# Redesigning an antibody Fv against an HTH hxlR-type protein

The target is an HTH hxlR-type domain-containing protein from Actinomycetes.

Target sequence: MVGHAPARDQDDGPLADCPDSALVPPGHEPHCPVDITIATLGGRWTPLVLREFLRRGQATYSELSAALPALSDKVLSDRLAQLTSAGVIERHRTPGWPPRVRYLLTSQGRALEPVVRSMWEWGTARRDALS

Starting Fv, numbered sequentially along each chain: VH: EVQLVQSGAEVKKPGASVKVSCKASGYTVLHYLMYWVRQAPGQGLEWIGEIEYHTGIANFNEKFKSRATLTVDTSTSTAYLELSSLRSEDTAVYYCARMSEEFYWGQGTLVTVSS VL: DIQMTQSPSSLSASVGDRVTITCKASQNINSYLAWFQQKPGKAPKGLIRSASTLLSGVPSRFSGSGSGTDFTLTISSLQPEDFATYYCQQGYSLPLTFGQGTKVEIK

Predicted structure:
């Protein structure tokens, strides 16, 4: 007979209660860890852009545009800015003629690989269940 | 053929702002940086800054950073330099340029700042 | 900022002469140097990128050499149309500074 462990109401683990940032008073900045992840990866295309960086380590704008042809220039630019602001990627200008601009995956950004993997695994299972 | 065509000459008073345009044509891929350079009368060339077309990210010579704004309108393939708080020493010909495997320059825009 | 110093500031030469212009950087810029020609009242025209690579449409009498801090533009046989001011520019680090220019005058 498999037992059921009792639920805990303490602030540990991924299902613990966490305050919404809209409900936290001014001058108090506790954030739900999921909200932090959403701020980094939010938006339909952001995880797919990140996935390209996880595959390549680095990319130019042209390489990302070619890999993600459904994205408009504005959407791709906004997602690059979002990921750059979050420290997931870094914009590097290297000297030359032409000068090259590349976006490099940081160690912090590489640490998001398990998150993208979990999204893939769940999406695969759902797609297979709908077929 | 790549061409960079700039807006016409401007006369401004000290303290005013100027906005110079640079329209690109014959350019099928807008992935490169657009440079801005100026030349005061009888003087050499001075790099103002650059803008990445697709992202709008700009870098500036620190001399201009507090007064210069670089923008791009992708729908018209036009880059802009705006320089505020103009002084008489800002009197110059202002150039846009694309410098990659080949170098392309606009024809220049004379900005005259006088009381 | 990287300082770019050209020598000489001006020179006079005859058609057919070999002309040499130097550009010195205040620190190592590898080979990230470009050369430009400018005639009065006109925009600059690119001659050479990356120290030694001739741009399209530039006559073969123009050549560039050097790396590190010392660079040279050579005109092997000066022509009447080469009467102009020449500028170097470093492409190594921002801001992308120019030399002060070298005016080449025909005797």
């Amino acid at each position: 007979m498999v037992g059921h462990a009792p639920a805990r109401d303490q602030d540990d683990g991924p299902l613990a209660d966490c305050p919404d940032s809209a409900l936290v008073p001014p001058g108090h900045e506790p954030h739900c860890p999921v909200d932090i992840t959403i701020a980094t990866l939010g938006g339909r295309w952001t995880p797919l852009v990140l996935r390209e960086f996880l595959r390549r380590g680095q990319a130019t704008y042209s390489e990302l545009s070619a890999a993600l042809p459904a994205l408009s220039d504005k959407v791709l630019s906004d997602r690059l800015a979002q990921l750059t602001s979050a420290g997931v990627i870094e914009r590097h200008r290297t000297p030359g003629w032409p000068p090259r601009v590349r976006y490099l995956l940081t160690s912090q950004g590489r640490a998001l690989e398990p998150v993208v993997r979990s999204m893939w695994e769940w999406g695969t299972a759902r797609r297979d269940a709908l077929s | 053929e790549v061409q960079l065509v700039q807006s016409g000459a401007e006369v401004k008073k000290p303290g005013a702002s100027v906005k110079v345009s640079c329209k690109a044509s014959g350019y099928t891929v807008l992935h490169y940086l657009m440079y801005w350079v100026r030349q005061a009368p009888g003087q050499g060339l001075e790099w103002i800054g650059e803008i990445e077309y697709h992202t709008g990210i700009a870098n500036f010579n620190e001399k201009f950073k507090s007064r210069a704004t670089l923008t791009v309108d992708t729908s018209t393939s036009t880059a802009y330099l705006e320089l505020s708080s103009l002084r008489s020493e800002d009197t110059a010909v202002y150039y846009c340029a694309r410098m990659s495997e080949e170098f392309y320059w606009g024809q220049g825009t004379l900005v005259t700042v006088s009381s | 900022d990287i300082q770019m110093t050209q020598s000489p500031s001006s020179l006079s030469a005859s058609v057919g002469d070999r002309v040499t212009i130097t550009c010195k950087a205040s620190q190592n810029i590898n080979s990230y140097l470009a050369w430009f020609q400018q005639k009065p009242g006109k925009a600059p025209k690119g001659l050479i990128r990356s120290a030694s690579t001739l741009l399209s449409g530039v006559p073969s009498r123009f050549s560039g050499s050097g790396s590190g801090t010392d660079f040279t533009l050579t005109i092997s046989s000066l022509q009447p149309e080469d009467f102009a001011t020449y500028y170097c520019q470093q492409g190594y680090s921002l801001p992308l500074t120019f030399g002060q220019g070298t005016k080449v005058e025909i005797k």

All structures and binding effects here are computed, not measured.

## Round 1: heavy H54P

With heavy H54P, predicted affinity is higher than for the starting design. In CDR-H2, His54 lies against target Tyr61 and makes a backbone hydrogen bond to target Ser77. Proline gives up that bond but keeps Tyr61 and reaches target Asp73. Heavy His31 trades its hydrogen bond to target Ser62 for contact with Tyr61, and heavy Leu33 meets target Val101.

The compact ring may hold the loop in a shape that fits this helical surface. This design becomes the reference.

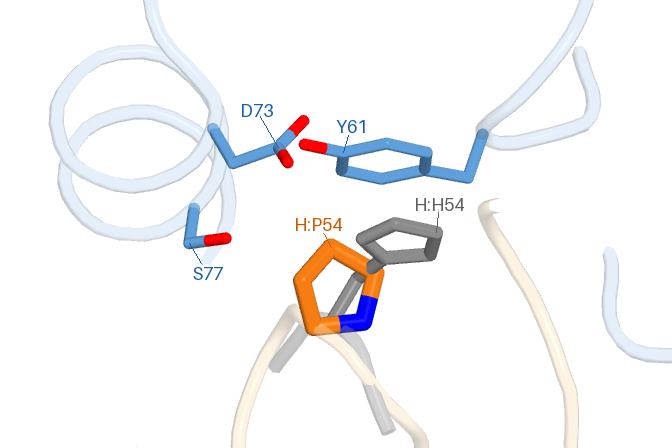
Heavy H54P beside target Tyr61, Asp73 and Ser77, with the old side chain gray, the new one orange and target residues blue. In every panel, a dashed line is a polar contact in that particular model; the text counts only contacts that most of the models share.

## Round 2: heavy E50Y + I57L

The predicted effect of heavy E50Y + I57L is strongly negative. Tyr50 still touches target Arg93 but cannot form the salt bridge that Glu50 makes. Leu57 keeps the isoleucine's contacts with target Arg91 and Tyr103 and adds Ala81.

New hydrogen bonds, from heavy Asn59 to Arg91 and a backbone bond between light Tyr92 and Arg93, do not compensate. Heavy Pro54 also leaves target Asp73, and light Leu94 leaves Arg93. Removing the arginine's counter-charge is the likeliest cost, though the changes are not separated. Neither is kept.

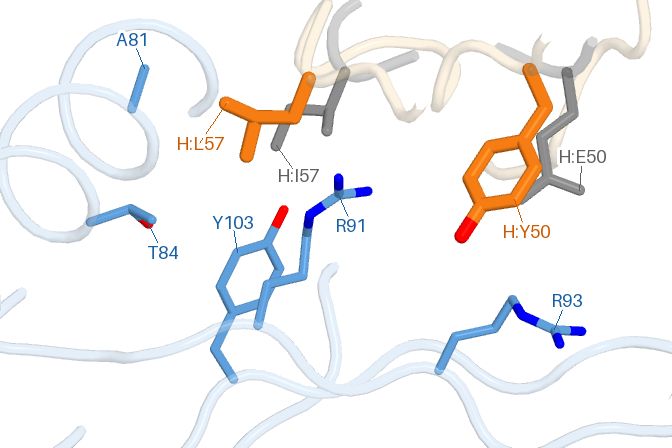
Heavy E50Y + I57L with target Ala81, Thr84, Arg91, Arg93 and Tyr103.

## Round 3: heavy M34I + S100D

Heavy M34I + S100D leaves predicted affinity about level. Position 34 in CDR-H1 has no persistent target contact with either side chain. In CDR-H3, Asp100 rests against target Pro98, which serine only grazes.

Meanwhile, heavy Leu33 loses target Val101, and light Arg49 loses its hydrogen bond to the backbone of target Trp97. Small gains and losses may cancel, and the reference stays.

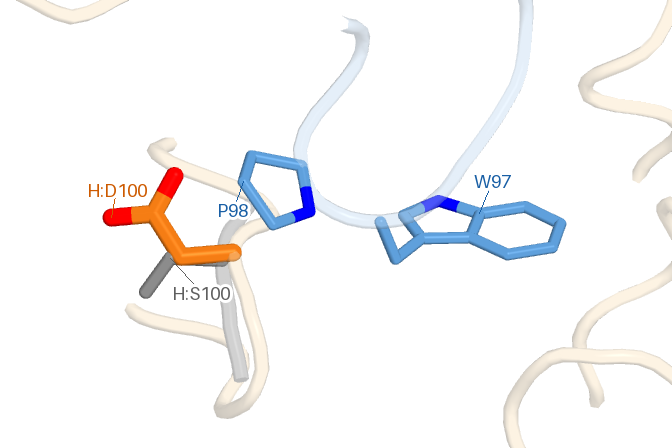
Heavy S100D near target Trp97 and Pro98.

## Round 4: heavy P54Y + light L94D

Heavy P54Y + light L94D is far inferior by the score. Tyr54 sits against target Arg91, away from the proline's partners Tyr61 and Asp73. Heavy Thr55 also loses Tyr61, and heavy Leu33 loses target Val101.

In CDR-L3, Asp94 gives up the leucine's contact with target Arg93 and finds no lasting partner, despite its complementary charge. CDR-H2 appears displaced from its usual seat, and both changes are dropped.

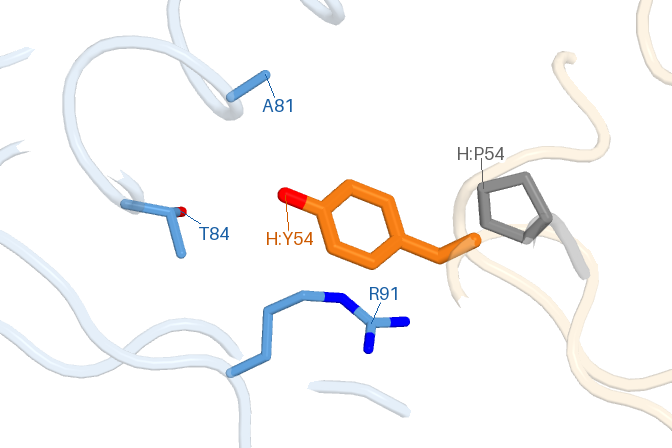
Heavy P54Y with target Ala81, Thr84 and Arg91, the old binder laid onto the new pose.

## Round 5: light R49I

The predicted effect of light R49I is neutral. This framework arginine lies against target Trp97 and hydrogen-bonds to its backbone. Isoleucine preserves only the nonpolar contact, which suggests that covering the tryptophan matters more here than the bond. Arg49 remains in the reference.

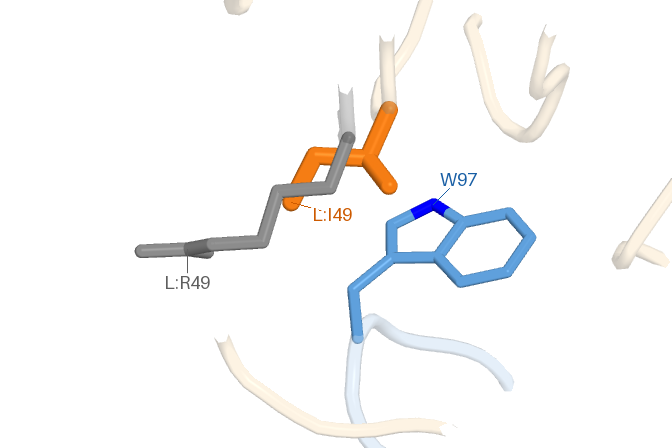
Light R49I next to target Trp97.

## Round 6: heavy P54R + light L94W

Predicted affinity is lower with heavy P54R + light L94W. Arg54 holds target Tyr61 but loses Asp73, forming no salt bridge with it. Trp94 contacts target Arg93 as leucine does.

Heavy Leu33 moves from target Val101 to Arg93, while heavy His31 and Thr55 both come off Tyr61. The loosening around that tyrosine may explain the decline, but either large side chain could be responsible. Neither carries forward.

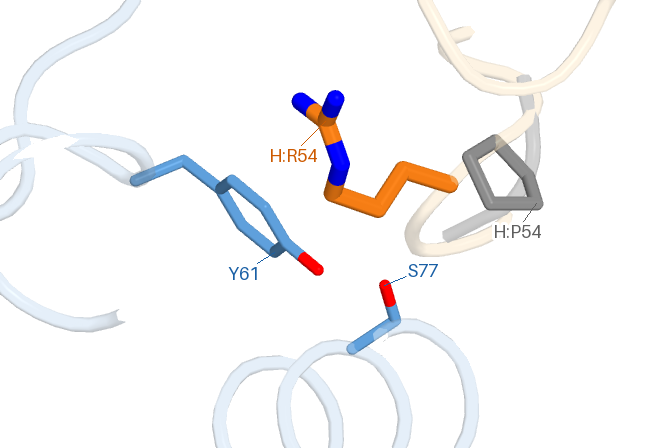
Heavy P54R with target Tyr61 and Ser77, the old binder laid onto the new pose.

## Round 7: light Q89N

Light Q89N ties with the reference by the score. Gln89 in CDR-L3 only brushes target Trp97, whereas the shorter asparagine settles against it. A small polar amide probably gains little from touching an indole ring, and the change is not adopted.

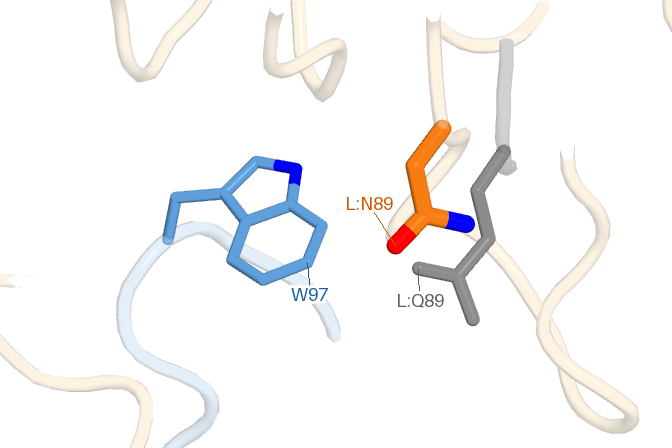
Light Q89N beside target Trp97.

## Round 8: heavy P54Y

On its own, heavy P54Y has a negative predicted effect. This time tyrosine retains target Tyr61 and Asp73 and even recovers the backbone hydrogen bond to target Ser77.

The contacts do not explain the loss, although it fits the idea that proline helps by restraining the loop. The drop is smaller than in round 4, so light L94D may have added to the cost there. Pro54 stays.

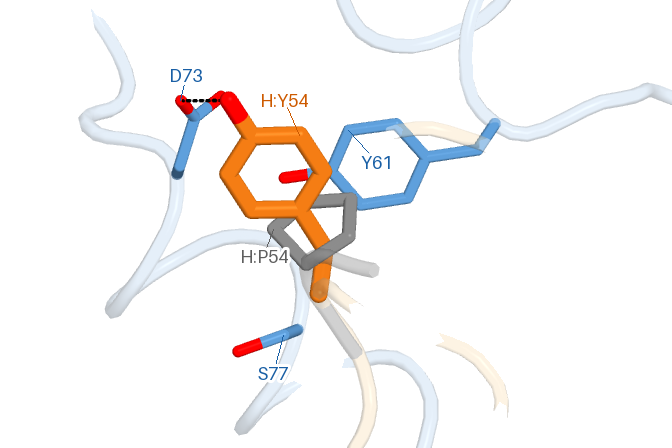
Heavy P54Y among target Tyr61, Asp73 and Ser77.

## Round 9: heavy P54V + light G91D

The combination heavy P54V + light G91D lowers predicted affinity. Valine touches target Tyr61 and Asp73 just as proline does. In CDR-L3, Gly91 skims target Pro95, Gly96 and Trp97, while Asp91 presses against Gly96 and forms a hydrogen bond between the two backbones. Heavy Leu33 loses target Val101.

Losing proline's rigidity, or putting a charge beside a largely nonpolar loop, could outweigh the new bond. The reference is unchanged.

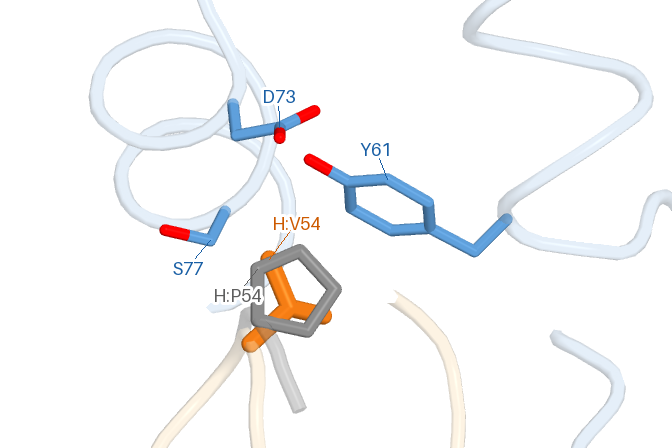
Heavy P54V with target Tyr61, Asp73 and Ser77.

## Round 10: heavy I57A + light L94D

Heavy I57A + light L94D makes little difference to predicted affinity. Ala57 keeps target Arg91 but no longer reaches Tyr103. Asp94 now forms a salt bridge with target Arg93 in place of the leucine's nonpolar contact, and heavy Pro54 gains a backbone hydrogen bond to target Ser77.

Set beside round 4, this suggests that the aspartate's pairing depends on how CDR-H2 sits. Its bridge may offset the trimmed isoleucine, but neither change is retained.

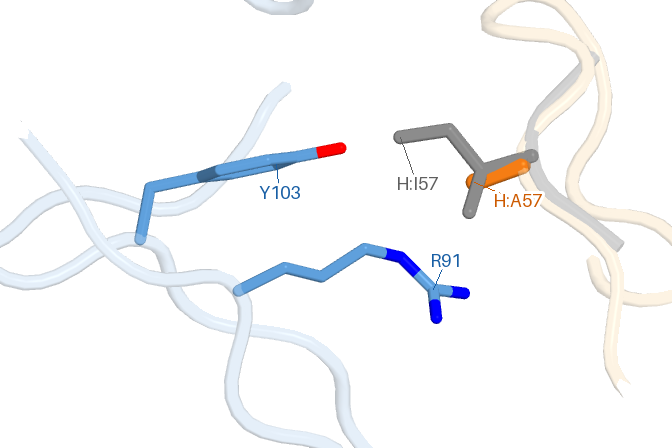
Heavy I57A near target Arg91 and Tyr103.

## Round 11: heavy P54Q + S100Y

The design with heavy P54Q + S100Y is inferior by the score. Gln54 keeps target Tyr61 and makes the backbone bond to Ser77, but loses Asp73, which heavy Leu30 picks up. Tyr100 covers target Pro98 and Pro99, well beyond the serine's light touch.

However, heavy Thr55 leaves Tyr61 and heavy Leu33 leaves target Val101. Extra aromatic contact apparently cannot rescue a design without Pro54, although Tyr100 is not tested alone. Both changes are discarded.

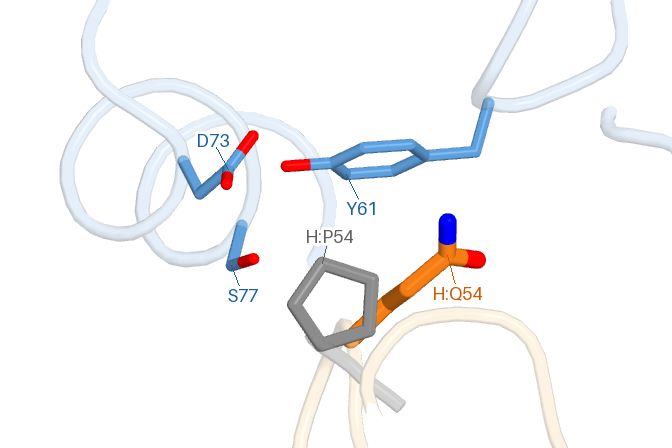
Heavy P54Q beside target Tyr61, Asp73 and Ser77.

## Round 12: heavy L30N + M99I

For heavy L30N + M99I, the predicted effect is positive. Leu30 in CDR-H1 has no stable partner, whereas asparagine hydrogen-bonds to target Ser65. In CDR-H3, Ile99 keeps the methionine's contact with target Trp97 and adds Pro98. Light Phe36 also joins the packing around Trp97.

Each change plausibly suits its surroundings, with an amide facing a hydroxyl and a branched hydrocarbon facing nonpolar rings. Their shares of the gain are unknown, and both enter the reference.

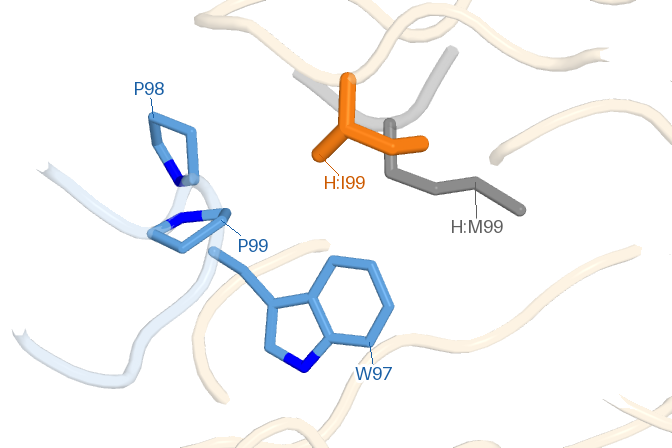
Heavy M99I against target Trp97, Pro98 and Pro99.

## Round 13: heavy E52D + light L94F

Heavy E52D + light L94F is superior to the updated reference by the score. Asp52 preserves the salt bridge to target Arg91 with a shorter side chain, giving up the glutamate's hydrogen bond to target Tyr103. Phe94 lies against target Arg93, with which Leu94 has only marginal contact in this reference.

Heavy Asn30 gains a hydrogen bond to target Ser62, and heavy His31 takes over target Val101 from heavy Leu33. Light Arg49 comes close to target Arg100, a potentially repulsive pairing. A less flexible salt bridge and an aromatic face against arginine may both help, and the changes carry forward together.

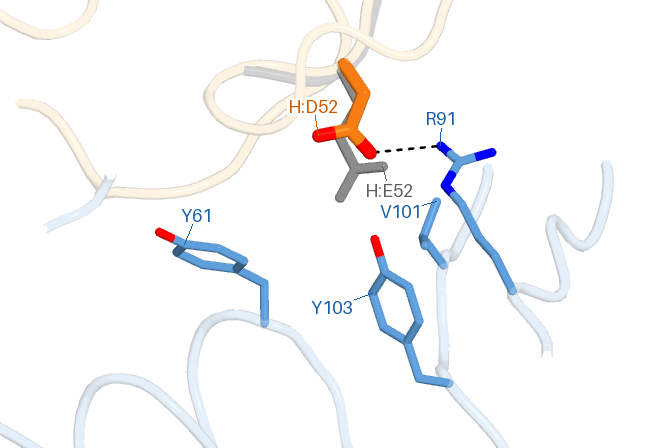
Heavy E52D with target Tyr61, Arg91, Val101 and Tyr103.

## Round 14: heavy P54Y + S100D

Predicted affinity is much lower with heavy P54Y + S100D. The pose shifts, and Tyr54 moves from target Tyr61 and Asp73 to Arg91, as in round 4. Asp100 only skims target Pro98 and Pro99, hardly more than serine manages.

Heavy Asn30 loses target Tyr61, Ser62 and Ser65, making a backbone hydrogen bond to Arg91 instead, while heavy His31 contacts and hydrogen-bonds to target Ser77. Tyr54 is the main suspect, since it is unfavorable alone and S100D belonged to a neutral pair. The reference stands.

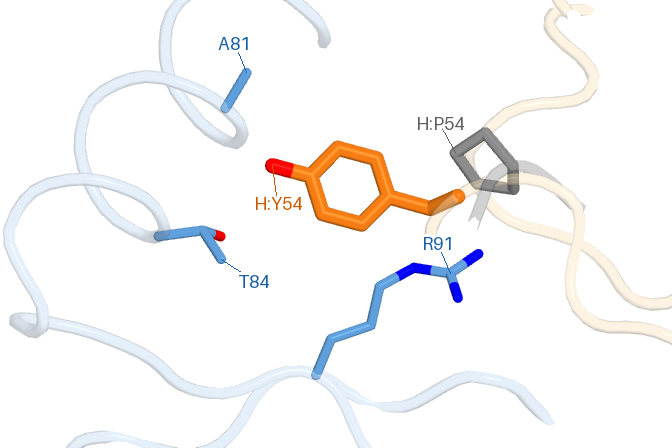
Heavy P54Y with target Ala81, Thr84 and Arg91, the old binder laid onto the new pose.

## The resulting design

The best design comes from round 13 and carries heavy L30N + E52D + H54P + M99I and light L94F. It is far superior to the start by the score, and its interface is predicted with confidence.

Final sequence: VH: EVQLVQSGAEVKKPGASVKVSCKASGYTVNHYLMYWVRQAPGQGLEWIGEIDYPTGIANFNEKFKSRATLTVDTSTSTAYLELSSLRSEDTAVYYCARISEEFYWGQGTLVTVSS VL: DIQMTQSPSSLSASVGDRVTITCKASQNINSYLAWFQQKPGKAPKGLIRSASTLLSGVPSRFSGSGSGTDFTLTISSLQPEDFATYYCQQGYSFPLTFGQGTKVEIK

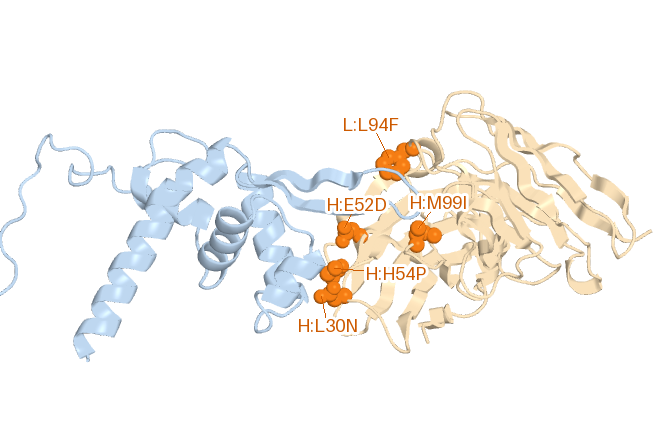
The final complex, with the target pale blue, the binder pale orange and side chains that differ from the start as orange spheres.

## What this target wants from a binder

The predictions favor a largely nonpolar enclosure for the target loop from Pro95 to Pro99. Heavy Tyr35, Ile99 and Phe103 and light Ala34, Phe36, Arg49 and Gln89 surround Trp97. Light Tyr32, Arg49, Ser50 and Gly91 hydrogen-bond to the loop's backbone, though the Arg49 bond seems dispensable.

The target's strand arginines are best met by acids, heavy Asp52 for Arg91 and heavy Glu50 for Arg93, with heavy Ile57 and light Phe94 packed alongside. Heavy Glu101 similarly pairs with target Arg100.

On the helical side, the predictions favor heavy Pro54 against target Tyr61 and Asp73, supported by heavy His31 and Thr55. A small polar side chain, heavy Asn30, suits target Ser62 and Ser65.

They argue against replacing Pro54, since every design that does so is inferior, even when the backbone bond to target Ser77 returns. Removing the charge at heavy Glu50 also looks risky, and added contacts appear to be worth little when the heavy chain slips off target Tyr61.